Minibinder variants against a Rhodopirellula BON domain-containing protein

The target was a BON domain-containing protein from Rhodopirellula, possibly a single domain of it.

Target sequence: MSQLLEATQAECQVLQRIESVLAEHEALSPYASDVDVSVYESTIVLEGTLPTAELQKQLIPSIRQAGVLWRIKNNVAVEATATKV

Starting binder sequence: SNEAIRLLIFLEKLLPILKKVRKQMSPSISKQSFFNYLVIVVFSKKLVERILDGDDVEEIREHVEELKKLARDFFENNPEFADVRKEFEAIAN

Predicted structure:
Amino acid sequence: MSQLLEATQAECQVLQRIESVLAEHEALSPYASDVDVSVYESTIVLEGTLPTAELQKQLIPSIRQAGVLWRIKNNVAVEATATKV
Amino acid sequence: SNEAIRLLIFLEKLLPILKKVRKQMSPSISKQSFFNYLVIVVFSKKLVERILDGDDVEEIREHVEELKKLARDFFENNPEFADVRKEFEAIAN
Repeated sequence: MSQLLEATQAECQVLQRIESVLAEHEALSPYASDVDVSVYESTIVLEGTLPTAELQKQLIPSIRQAGVLWRIKNNVAVEATATKV
Repeated sequence: SNEAIRLLIFLEKLLPILKKVRKQMSPSISKQSFFNYLVIVVFSKKLVERILDGDDVEEIREHVEELKKLARDFFENNPEFADVRKEFEAIAN
């Protein structure tokens, strides 16, 4: 197995943990498919949309609670729904 | 070089195919299958970056062969993606 593949697998263990956190989270799970999680230069990058700022603000603390200590960049946009505004 | 361009074209065609897999993926997919999928996606993106950075073409070719093996194994172990597998086989020869 190449060193590049080994490094990729290590990153994917972290990505999979984050995906599980989102899928299992009471408030975030309905929107888990709208959040893209990737790694760039050893930084976790969160992208996509969530309907409220409260949900957006829950992302990093929820991931930290699962023991993920990597640098996280929260680029998720807030897109309010028409039915609540 | 021509070889680097051919490898880049393959990877740029592979990434949309992998997006199709993600869109069709059942929430009940096994943790191992999802991990293997993530490895294929992340490894593909890393190889694109290495080609654009001008890394050694022979090393990249060897990594692309590793990537193709991972993708073939994924489709064999997850037959529900048979239609997308056909798209992969068309570019992987």

All structures and binding outcomes described here came from computational prediction, and none was measured.

F43A ranked worse than the starting design. Phe43, in the binder's second helix, had rested against Leu4 and Leu5 of the target, whereas alanine only grazed Leu4 and Thr8. Binder Leu47 picked up a contact with Leu4, but binder Arg50 lost one there and binder Val39 left target Gln9. A methyl group was probably too small to cover the leucines, and Phe43 was kept.

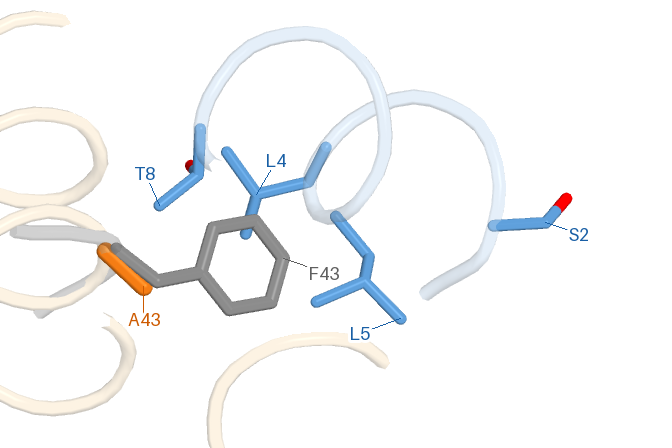
F43A, with the old side chain in gray, the new one in orange and target Ser2, Leu4, Leu5 and Thr8 in blue. Only one of the repeated predictions is pictured each time, with dashes for its possible hydrogen bonds; the text counts only contacts that most of the models share.

With F43Y, the modelled interface improved over the starting design. Tyrosine kept an aromatic ring against target Leu4 and Leu5, while binder Glu66 lost a hydrogen bond to target Ser2 and binder Leu70 came away from Leu5. The added hydroxyl made no new bond, so the contacts did not explain the gain. This variant became the current lead.

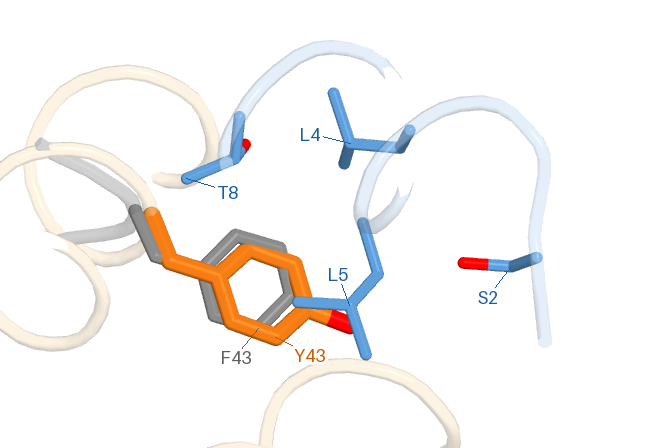
F43Y beside target Ser2, Leu4, Leu5 and Thr8.

V42Q was predicted to bind far more tightly than the current lead. Valine, in the second helix, had touched target Thr8 and Cys12. Glutamine kept those contacts, reached target Leu15 and Val39, and hydrogen-bonded to Glu11 and the Val39 backbone. Its length and amide group apparently let it link the target's helix to a neighbouring strand.

In the binder's first helix, Arg22 gained a salt bridge with target Glu19 and a contact with Ser33, and Lys23 bonded to the Ser33 backbone. Binder Phe34 lost touch with target Gln16. The current lead now carried F43Y + V42Q.

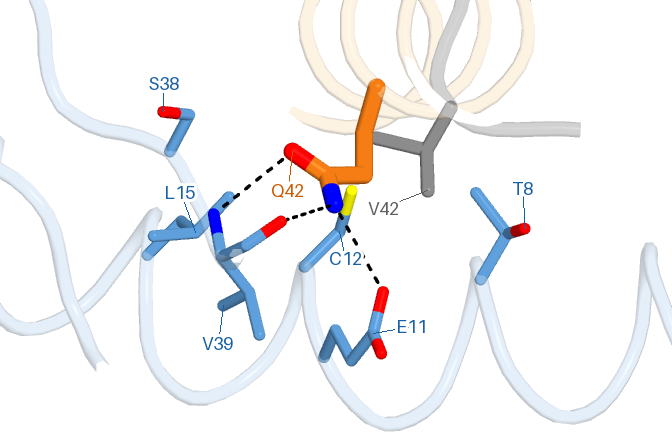
V42Q among target Thr8, Glu11, Cys12, Leu15 and Val39.

Y43F ranked about level with the current lead. The restored phenylalanine covered target Leu4 and Leu5 as tyrosine had and also met Thr8, while binder Glu66 bonded to the backbone of target Ser2. With Gln42 present, the ring seemed to matter more than the hydroxyl, despite tyrosine's earlier advantage. Tyr43 stayed.

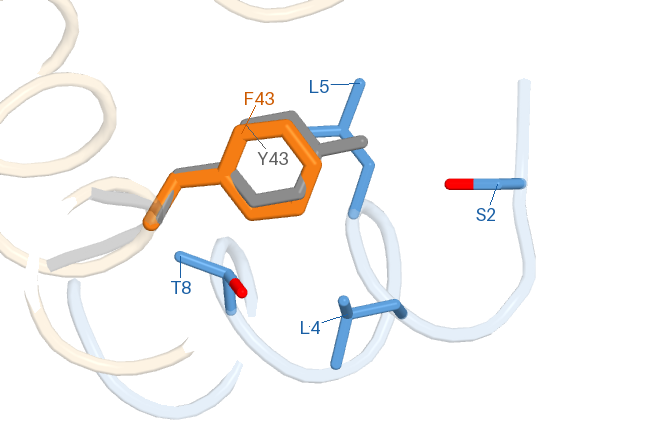
Y43F near target Ser2, Leu4, Leu5 and Thr8.

H63N left the modelled interface about as good as the current lead's. His63, in the third helix, had leaned on target Leu4, and the smaller asparagine only brushed Leu4 and Ser2. Binder Tyr43 and Glu66 formed hydrogen bonds with Ser2, and binder Leu47 reached Leu4, which may have offset the loss. The edit was not carried forward.

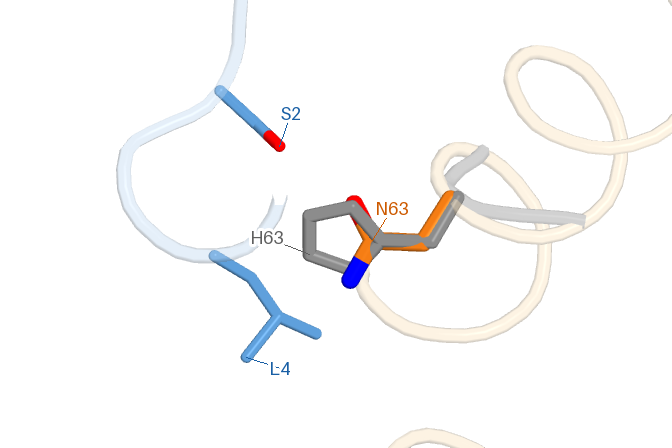
H63N with target Ser2 and Leu4.

For E49N, predicted binding was essentially unchanged. Glu49, in the second helix, lay against Tyr40 on a target strand, and asparagine did the same. This contact did not appear to need a negative charge, and the current lead kept Glu49.

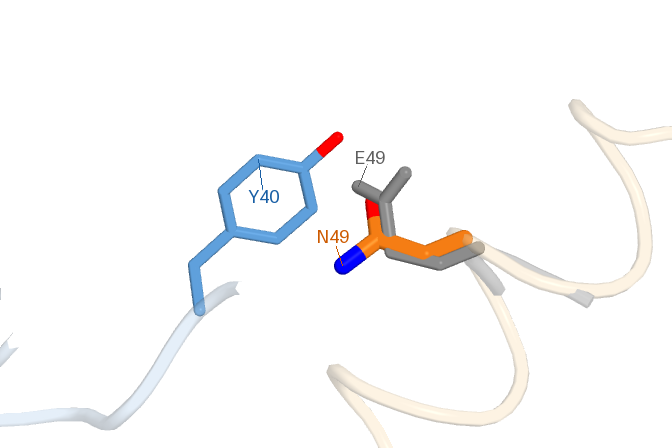
E49N next to target Tyr40.

Y43R was expected to be a much weaker binder than the current lead. Arginine touched target Leu5 and Thr8 but gave up the tyrosine's contact with Leu4. Further along the helix, binder Val39 lost target Gln9, Gln42 lost Leu15, and Leu38 lost Glu19. A flexible, charged side chain was probably a poor cover for the leucines, and it may have unsettled the rest of the helix. The edit was dropped.

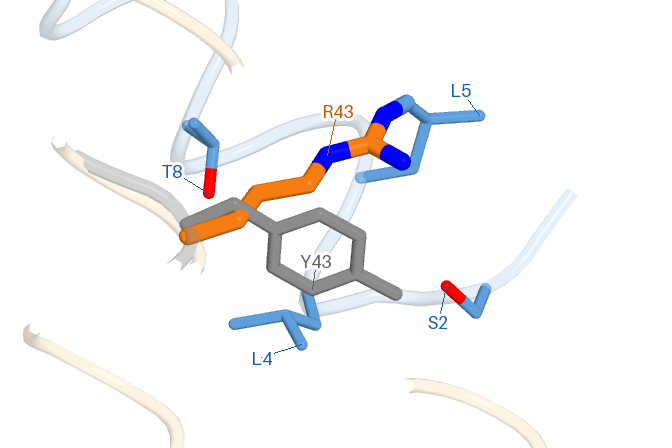
Y43R alongside target Ser2, Leu4, Leu5 and Thr8.

F35M made no real difference to the ranking. Phe35, in the second helix, had spread across target Gln9, Cys12, Gln13 and Gln16, and methionine retained all of these except Gln9. A flexible nonpolar chain seemed able to stand in for the ring here, but without a gain Phe35 remained.

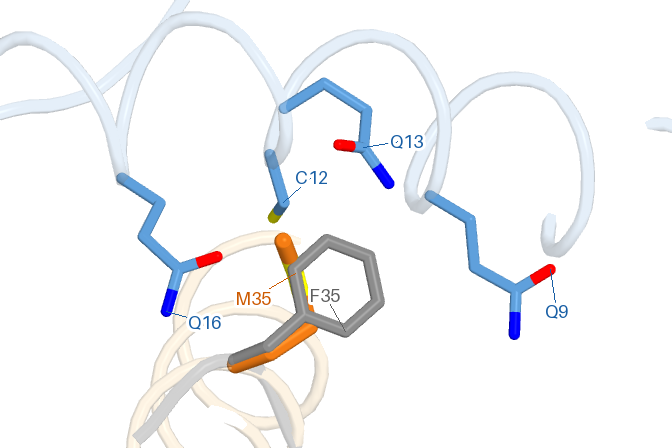
F35M against target Gln9, Cys12, Gln13 and Gln16.

With Y43K, the modelled interface deteriorated. Where tyrosine had sat firmly on target Leu4 and Leu5, lysine made only glancing contact with Ser2, Leu4 and Thr8. Binder Leu47 reached Leu4, but binder Lys23 and Gln42 lost contacts with target Ser33 and Leu15, respectively. Like alanine and arginine, lysine lacked the broad aromatic face that this patch seemed to prefer, and Tyr43 was retained.

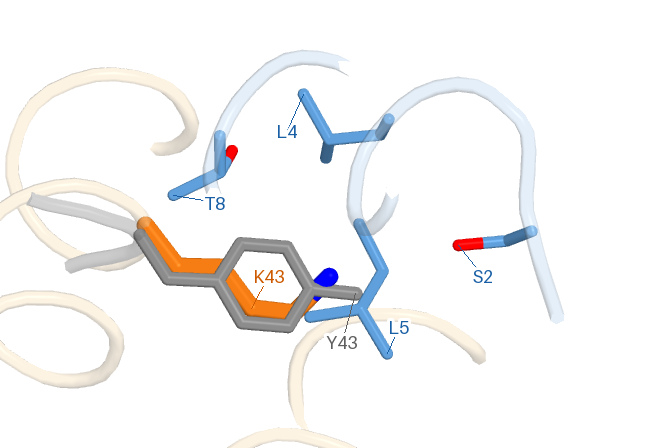
Y43K by target Ser2, Leu4, Leu5 and Thr8.

L70F was predicted to bind about as tightly as the current lead. Leucine and phenylalanine both reached target Leu5 from the third helix. Binder Tyr43 and Glu66 gained hydrogen bonds with target Ser2, while binder Lys46 slipped off Leu4. The larger side chain found no additional partner, which may be why it brought no benefit, and it was not adopted.

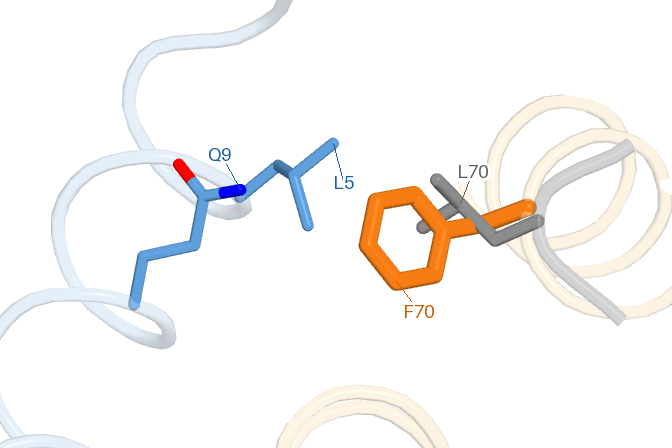
L70F with target Leu5 and Gln9.

V39L ranked much the same as the current lead. Binder Val39, in the second helix, touched target Gln9 and Cys12, and leucine extended this to Leu5 and Thr8. Its neighbour Leu38 lost contact with Cys12, so the extra bulk may merely have redistributed the packing. Valine was kept.

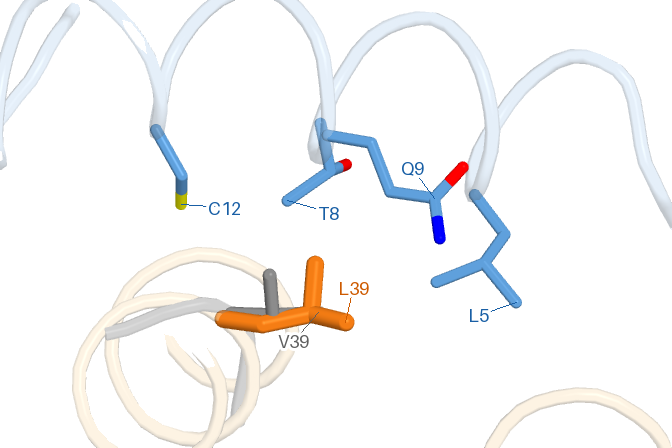
V39L among target Leu5, Thr8, Gln9 and Cys12.

After E66Q, the modelled interface neither improved nor deteriorated appreciably. In the current lead, Glu66 in the third helix lay against target Leu5, and the similarly shaped glutamine preserved that contact. The charge apparently added little beside a nonpolar partner. Glu66 stayed in place.

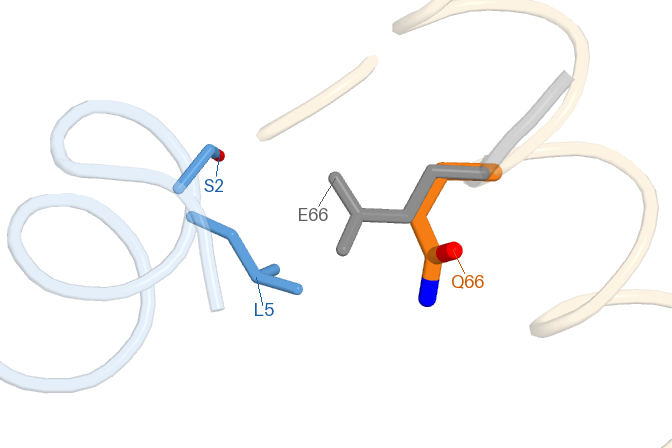
E66Q near target Ser2 and Leu5.

L38W ranked far worse than the current lead. Leu38, in the second helix, had nestled among target Cys12, Leu15, Gln16 and Glu19. With tryptophan, the binder could not be placed reliably on the target, so no new contacts could be assigned. The bulky indole plausibly did not fit the space that leucine filled, and the edit was discarded.

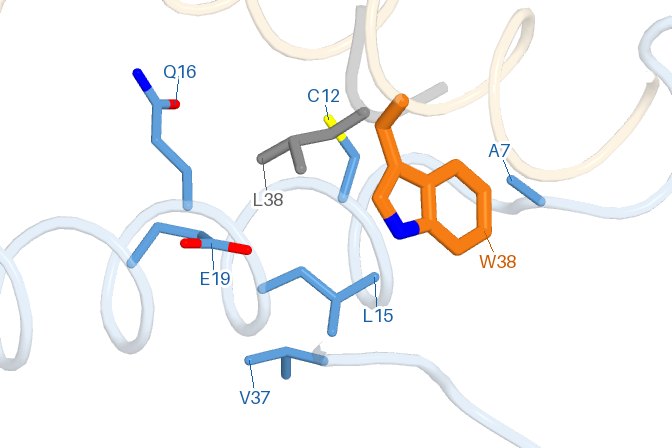
L38W with target Cys12, Leu15, Gln16 and Glu19.

R22L was predicted to bind more weakly. Arg22, in the first helix, had formed a salt bridge with target Glu19 and touched Ser33, while leucine held no consistent contact with the target. Binder Lys23 also lost its hold on Ser33, although binder Phe34 regained target Gln16. Losing the long, positive side chain probably loosened this polar part of the interface, so Arg22 was kept.

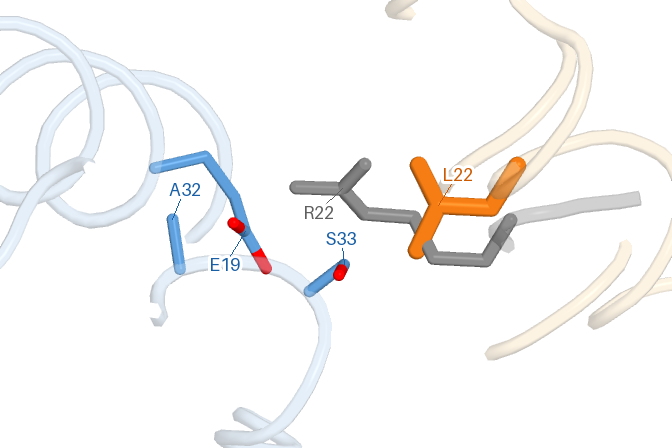
R22L near target Glu19, Ala32 and Ser33.

L38Q was expected to be a weaker binder than the current lead. Glutamine stayed against target Cys12 and Gln16 and hydrogen-bonded to the Leu15 backbone, but it lost leucine's packing with Leu15 and Glu19. The new bond apparently could not make up for a snug nonpolar fit. Taken with the tryptophan variant, this suggested that both size and polarity mattered, and Leu38 remained.

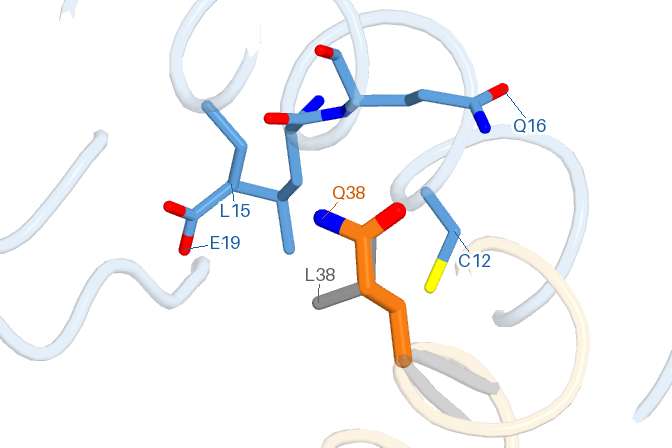
L38Q among target Cys12, Leu15, Gln16 and Glu19.

R22Q also ranked worse than the current lead. The neutral glutamine only skimmed target Glu19 and Ser33, and arginine's salt bridge was gone. Binder Lys23 again let go of Ser33, while binder Leu47 gained a contact with target Leu4. Since neither a polar nor a nonpolar substitute matched arginine, its charge and reach seemed to be what counted. The edit was not kept.

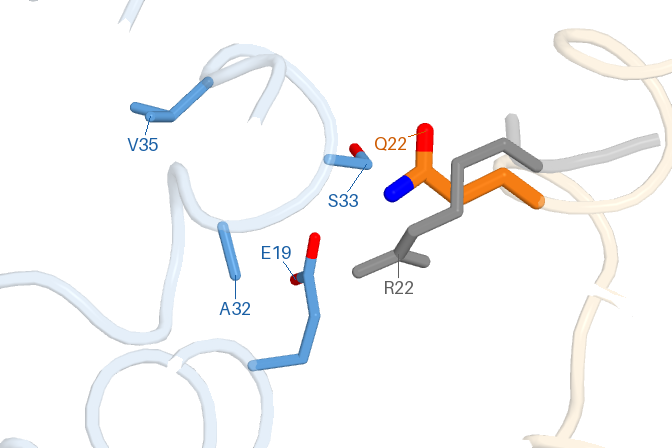
R22Q beside target Glu19, Ala32, Ser33 and Val35.

With Q42Y, the modelled interface deteriorated sharply. Tyrosine still touched target Cys12 and Leu15, met Ser38 and bonded to the Val37 backbone, but it lost glutamine's contacts with target Thr8 and Val39 and the hydrogen bonds to Glu11 and the Val39 backbone. Binder Arg22 and Lys23 both detached from target Ser33, while binder Phe34 returned to Gln16. The rigid ring probably could not reproduce the amide's bonding geometry, and Gln42 stayed.

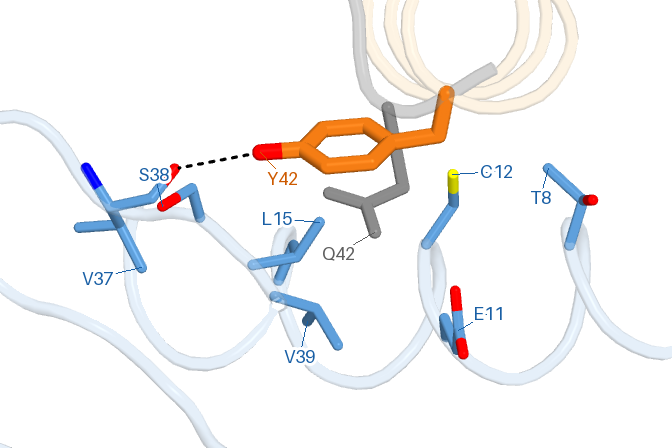
Q42Y among target Thr8, Glu11, Cys12, Leu15, Val37, Ser38 and Val39.

S28G had no notable effect on predicted binding. Ser28 sat in a binder loop, and neither it nor glycine made lasting contact with the target. Any added flexibility there seemed unimportant, and serine was retained.

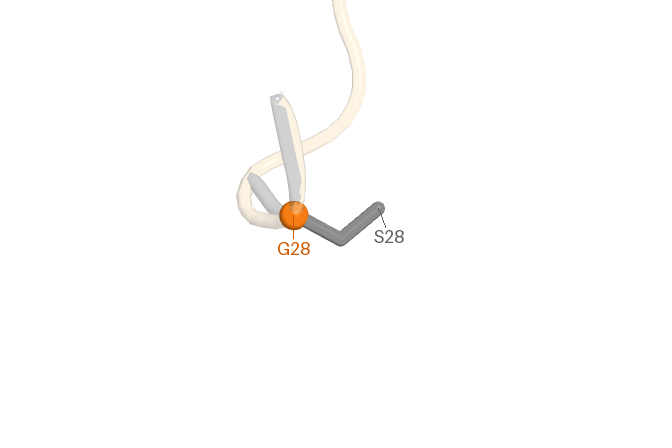
S28G, with no target residue close enough to be drawn.

E49R ranked on a par with the current lead. Arginine lay against target Tyr40, as glutamate and asparagine had. Negative, neutral and positive side chains thus fared alike, suggesting that this contact was indifferent to charge. Glu49 was left as it was.

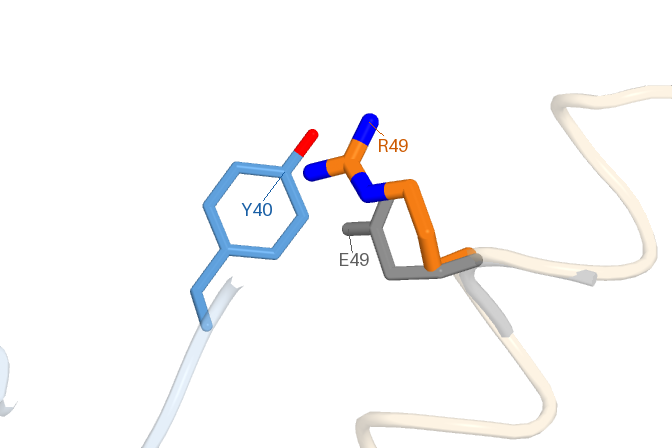
E49R next to target Tyr40.

The best design overall was F43Y + V42Q. It ranked far better than the starting design, and its interface was predicted with confidence.

Final binder sequence: SNEAIRLLIFLEKLLPILKKVRKQMSPSISKQSFFNYLVIVQYSKKLVERILDGDDVEEIREHVEELKKLARDFFENNPEFADVRKEFEAIAN

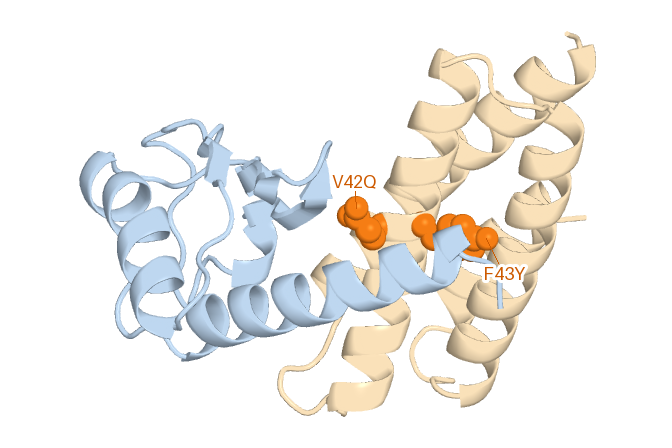
The whole final complex, with the target in pale blue, the binder in pale orange and the side chains that differ from the start as orange spheres.

The predictions favored an interface carried by positions 38, 42 and 43 of the binder's second helix, supported by position 22 in the first. Glutamine at 42 gave the largest gain, hydrogen-bonding to target Glu11 and the backbone of target Val39, and both valine and tyrosine ranked far below it. Position 43 did best with an aromatic ring over target Leu4 and Leu5, with tyrosine and phenylalanine about equal once Gln42 was present. Position 38 called for a medium-sized nonpolar side chain, leucine, against target Cys12 and Leu15. At 22, the preference was for arginine paired with target Glu19.

The final model also held salt bridges from binder Lys23, Lys45 and Lys46 to target Asp34, Asp36 and Glu11, respectively, though no variant tested those lysines. Binder positions 28, 35, 39, 49, 63, 66 and 70 tolerated the edits tried without a predicted gain. The changes to avoid, according to the predictions, were a tiny or positively charged side chain at 43, a bulky or polar one at 38, an aromatic ring in place of Gln42, and loss of the positive charge at 22.